The target was an OmpH family outer membrane protein from Alphaproteobacteria. Its binding site lay along helices, where hydrophobic side chains ran between charged and polar ones.

Target sequence: MMHPCLRALAAAVLVAHAVAAHAQEDEASPPPTIAVPEDFAIGLIDINRIFRLSTALNGVREEVNAREQLYREEITAAEERLRQQQEELSQKRGVLSPQEYAVEEASFRSEVEGLQKRVNERSQELQEIMAQSQQQVQEETVRIVAEIALERNFALVFDASQLVIAAEQINISDEVVERLNERVPHLEIPEAGSTQEVEGEDG

The starting design, a 77-residue minibinder: MSEETKKLIKELKALIKETKAVIKALEADIKKRKKIEKETGGKDIPNNFDKARSQIALTPANFTLDNLKADLKEAKS

Every structure and binding outcome here came from computation, and none from experiment. Each design was built on the best so far, called the baseline, and all mutations lay in the binder's second helix.

The first design combined N48->W and I56->V. N48 had grazed target E68, while I56 rested on target I75 and E79. In this variant, predicted recognition of the target was better, and it became the baseline. The binder shifted, setting W48 against target R72 and I75, and V56 against target E79 and L115. The broad indole may have added useful packing, though neither mutation was tested alone.

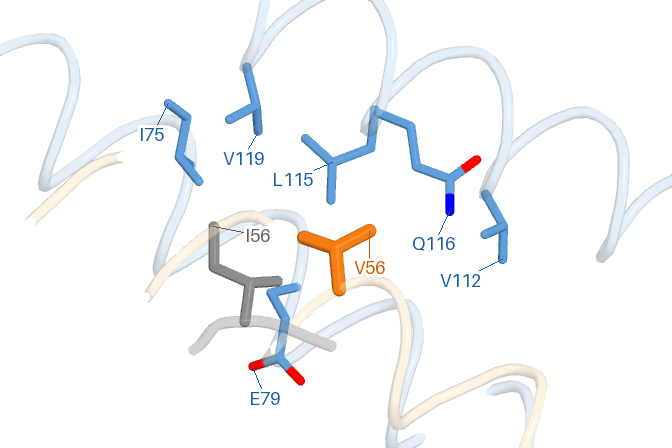
I56->V, with the old side chain gray, the new one orange, and target residues including E79 and L115 blue. In every panel, a dashed line is a polar contact in that particular model; the text follows the consensus of the predictions, so the two can differ.

Next came A52->L and T64->V. A52 had brushed target I75 and V119, and T64 hydrogen-bonded to target R109. The pair was predicted to make a far looser binder than the baseline. No reliable pose emerged, so contacts could not explain the loss, although valine lacks threonine's hydrogen-bonding hydroxyl.

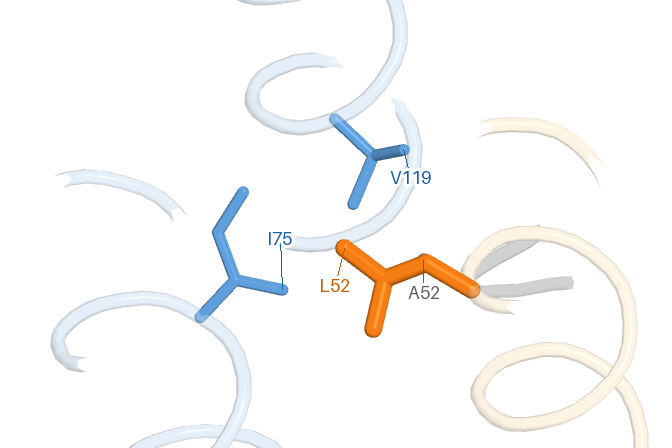
A52->L beside target I75 and V119.

R53->K and V56->F replaced an arginine hydrogen-bonded to target N120 and S123 and a valine touching target E79 and L115. Engineered into the baseline, they greatly loosened modelled binding. The binder moved, with K53 pairing with target E79 and F56 entering the patch around target V119 and L126. Lost hydrogen bonds or added bulk may have pushed the helix out of register.

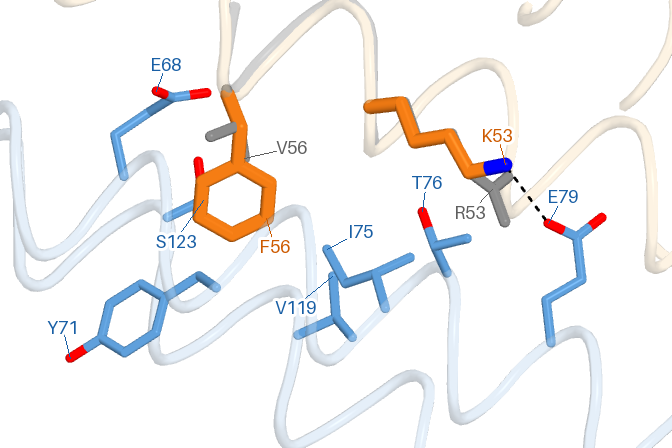
V56->F and R53->K near target I75, E79 and V119, with the old binder laid onto the new pose.

A52->G removed the methyl group that lightly touched target I75 and V119. Computed binding was much weaker, and the binder found no convincing placement. Glycine's flexibility probably destabilized the helix.

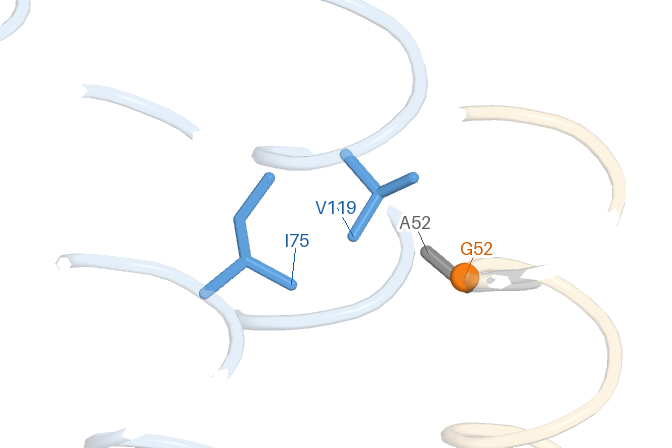
A52->G beside target I75 and V119.

I45->T and F49->L changed an isoleucine lying against target E68 and a ring nestled among target I75, R122, S123 and L126. Predicted recognition was far poorer, with no dependable pose. Leucine may have filled the ring's space inadequately, but threonine could also have contributed.

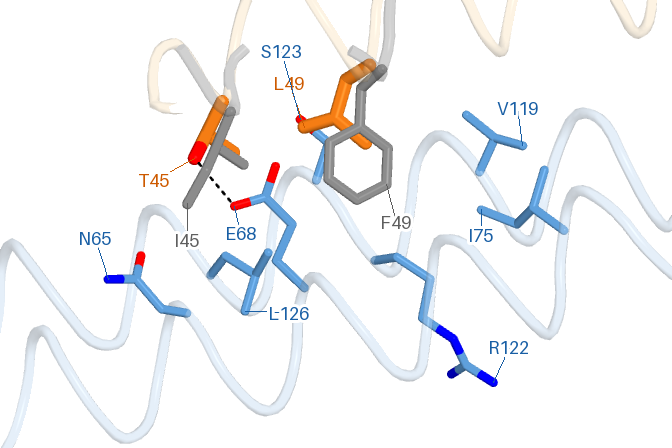
F49->L and I45->T near target E68, I75 and L126.

F49->Y added a hydroxyl to that same ring. This made a far tighter binder in the prediction, and it became the baseline. Y49 kept the same neighbours, while binder Q55 reached target E79 and binder N67 reached target Y101. The hydroxyl showed no hydrogen bond, so the gain may have reflected better seating of the whole helix.

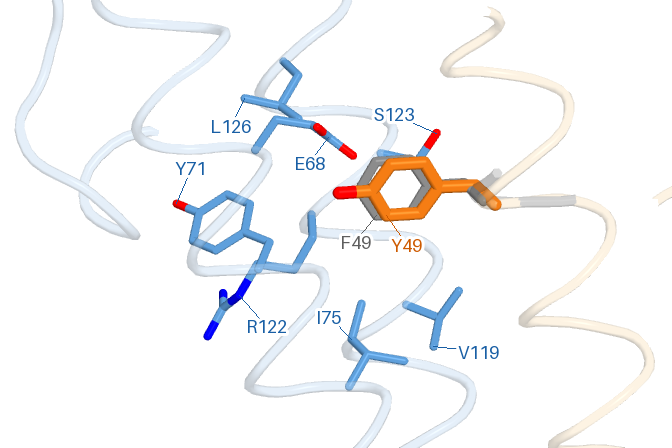
F49->Y among target I75, R122, S123 and L126.

D71->L and E74->T replaced two acids that formed salt bridges with target R93. Introduced into the baseline, they loosened predicted binding. Neither new residue held a lasting contact, and binder N67 lost its packing against target Y101. Charge pairing probably helped secure this end of the helix.

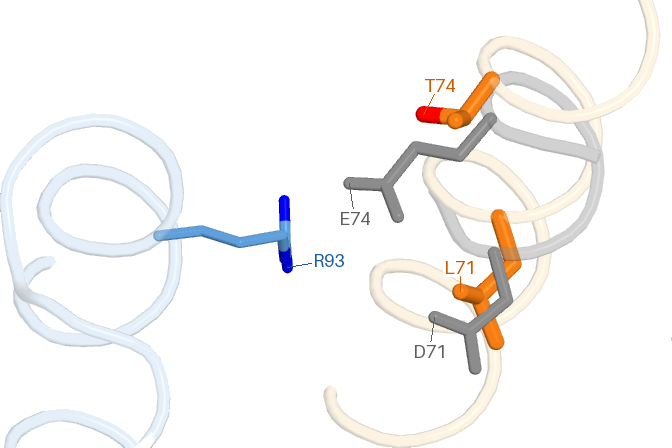
D71->L and E74->T beside target R93.

I45->N and N62->D altered residues that leaned on target E68 and skimmed target Q86, respectively. Computed binding was essentially unaltered, so the baseline stayed. N45 hydrogen-bonded to target R72, D62 formed a salt bridge with target R83, and further hydrogen bonds appeared nearby. Such polar contacts may only have repaid the cost of displacing water.

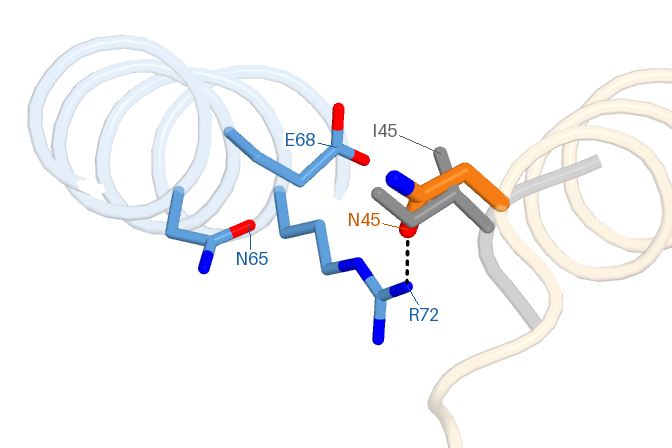
I45->N near target N65, E68 and R72.

F63->Y modified a ring surrounded by target Q86, L89, Y101, E105, F108 and R109. Predicted recognition was intact, but the mutation was not kept. Y63 hydrogen-bonded to target Y101 and E105, while binder N67 lost its hold on Y101, apparently an even trade.

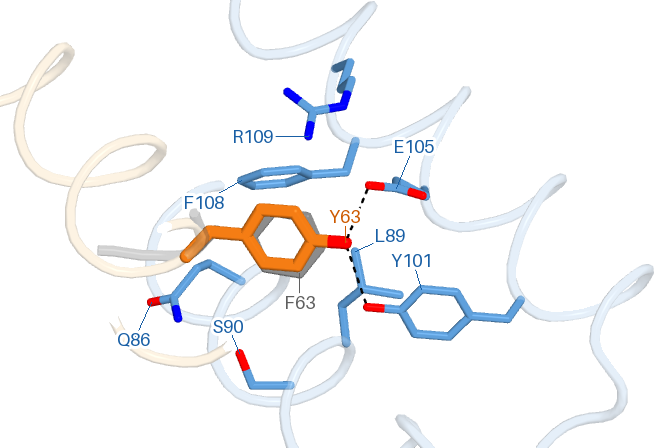
F63->Y among target Y101, E105 and F108.

Y49->S and A57->L changed the ring against target I75, R122, S123 and L126 and an alanine just reaching target Q116. The expected result was a far looser binder. S49 only hydrogen-bonded to target S123, L57 lay against Q116, and contacts rearranged elsewhere. Lost aromatic packing seemed the likeliest cause, though it was not isolated.

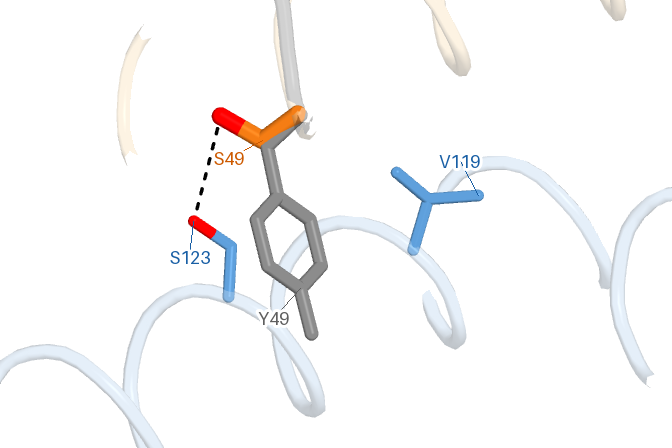
Y49->S near target V119 and S123, with the old binder laid onto the new pose.

Y49->F removed that ring's hydroxyl, and T59->I replaced a threonine touching target L82, Q86 and F108. Together they tightened modelled binding and became the baseline. F49 added target V119 to its neighbours, and I59 added target E79 and R83. Only I59 distinguished this from the first design, which it surpassed, suggesting that a larger nonpolar side chain suited the surface around L82 and F108.

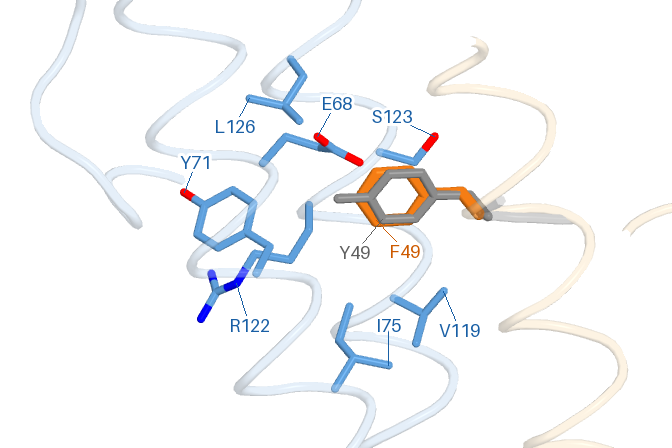
Y49->F among target I75, V119, R122 and L126.

A57->L and F63->Y then revisited the alanine near target Q116 and the ring beside target Y101 and F108. Computed binding was weaker. L57 met Q116 and Y63 hydrogen-bonded to target Y101 and E105, but binder R53, V56 and D66 each lost a contact. Since F63->Y had been neutral on the previous baseline, leucine's bulk or the combination was the likelier cause.

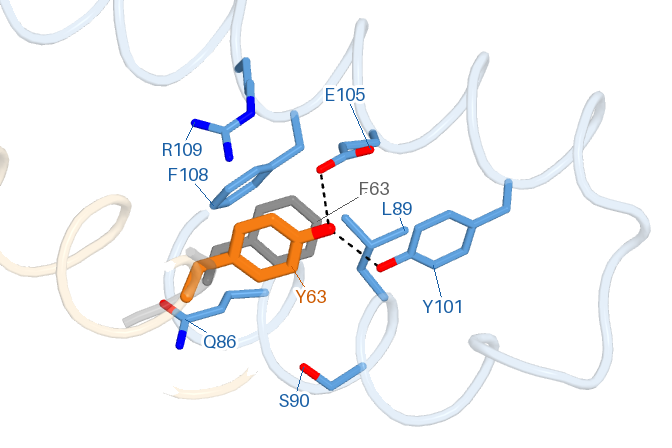
F63->Y among target Q86, Y101 and E105.

A52->I enlarged the alanine at the edge of target I75 and V119. Predicted recognition was about the same, and the baseline stood. I52 pressed against both and target E79, while binder F49 lost I75. The position evidently had room, so size alone seemed unlikely to explain the earlier result with leucine.

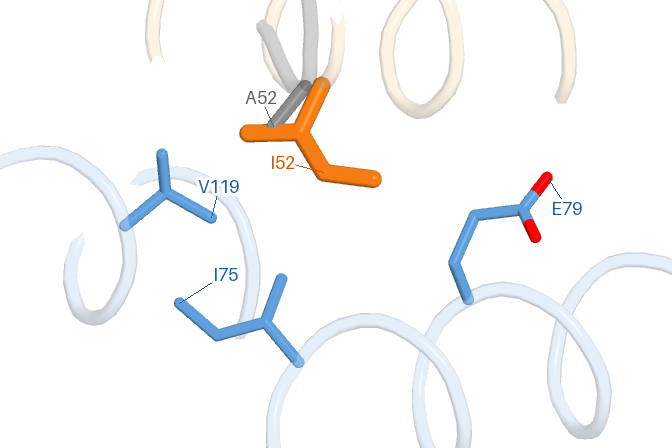
A52->I beside target I75, E79 and V119.

V56->I and N67->D changed a valine against target E79, L115 and Q116 and an asparagine hydrogen-bonded to target R93 and Y101. The pair was predicted to make a looser binder. It adopted a different pose, with I56 on target E68 and S123 and D67 salt-bridged to target R61. That relocation obscured each mutation's role.

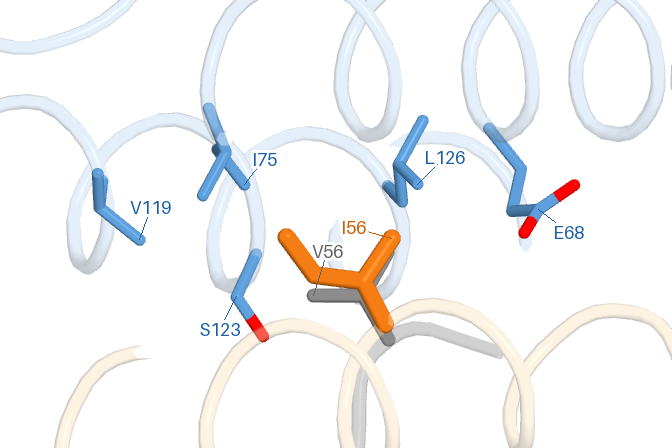
V56->I near target E68 and S123, with the old binder laid onto the new pose.

E74->T alone replaced one of the acids paired with target R93. Built into the baseline, it preserved predicted binding but was not adopted. T74 made no persistent contact, so binder D71 probably sufficed. The earlier double mutation may have suffered from losing D71 or both acids.

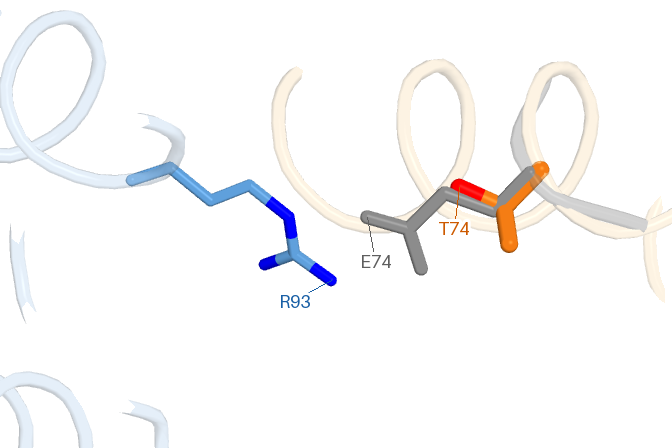
E74->T beside target R93.

W48->N and A70->G trimmed a tryptophan lying on target R72 and I75 and an alanine against target R93. Computed binding was little changed, and the baseline remained. G70 scarcely reached R93, while N48 hydrogen-bonded to target E68, perhaps offsetting the lost indole packing.

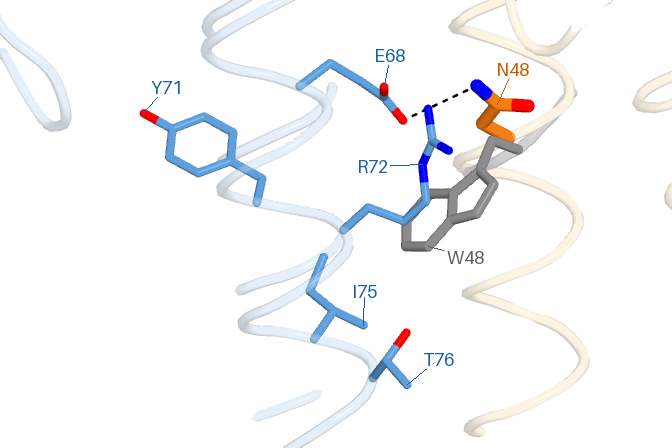
W48->N near target E68, R72 and I75.

F49->I and T64->D replaced the ring spanning target I75, V119, R122, S123 and L126 and the threonine bonded to target R109. In this variant, predicted recognition was far poorer. D64 formed a salt bridge with R109, but I49 touched only S123. The branched side chain probably could not cover the ring's patch.

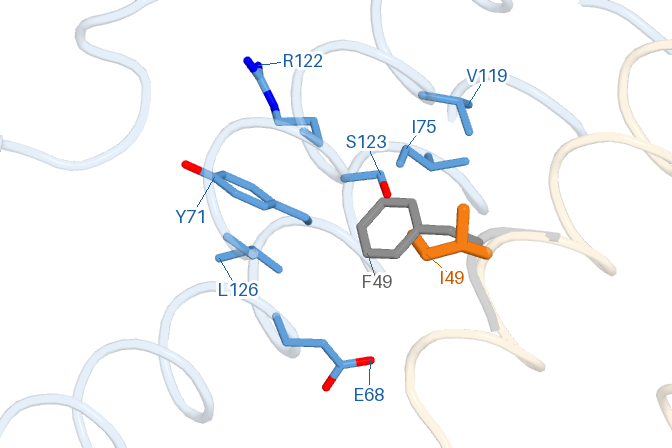
F49->I among target I75, V119, S123 and L126.

The best design overall was the one produced by Y49->F and T59->I. It differed from the start by N48->W, I56->V and T59->I, and was predicted to bind far better, with a confidently modelled interface.

Final sequence: MSEETKKLIKELKALIKETKAVIKALEADIKKRKKIEKETGGKDIPNWFDKARSQVALIPANFTLDNLKADLKEAKS

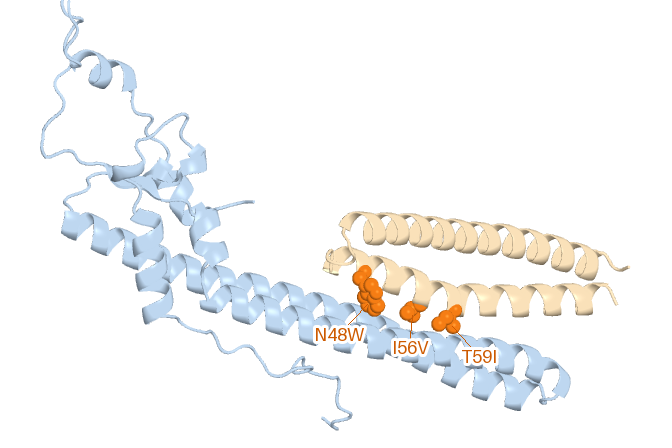
The final complex, with the target pale blue, the binder pale orange, and side chains that differ from the start as orange spheres.

The predictions favored a helix with two aromatic anchors: phenylalanine or tyrosine at binder position 49, against target I75, R122 and L126, and a ring at 63, against target L89 and F108. Between them, they favored isoleucine at 59, with a compact valine retained at 56. Polar support came from binder R53 bonding to target N120 and S123, binder T64 to target R109, binder N67 to target Y101, and an acid, probably best kept at 71, facing target R93.

Binder positions 48 and 74 appeared more forgiving, and extra polar contacts did not reliably improve predicted binding. The predictions disfavored glycine at 52 and designs that removed the ring at 49, dropped both acids near target R93, or added bulk at 56 or 57, although those changes at 49, 56 and 57 were only tested alongside other mutations.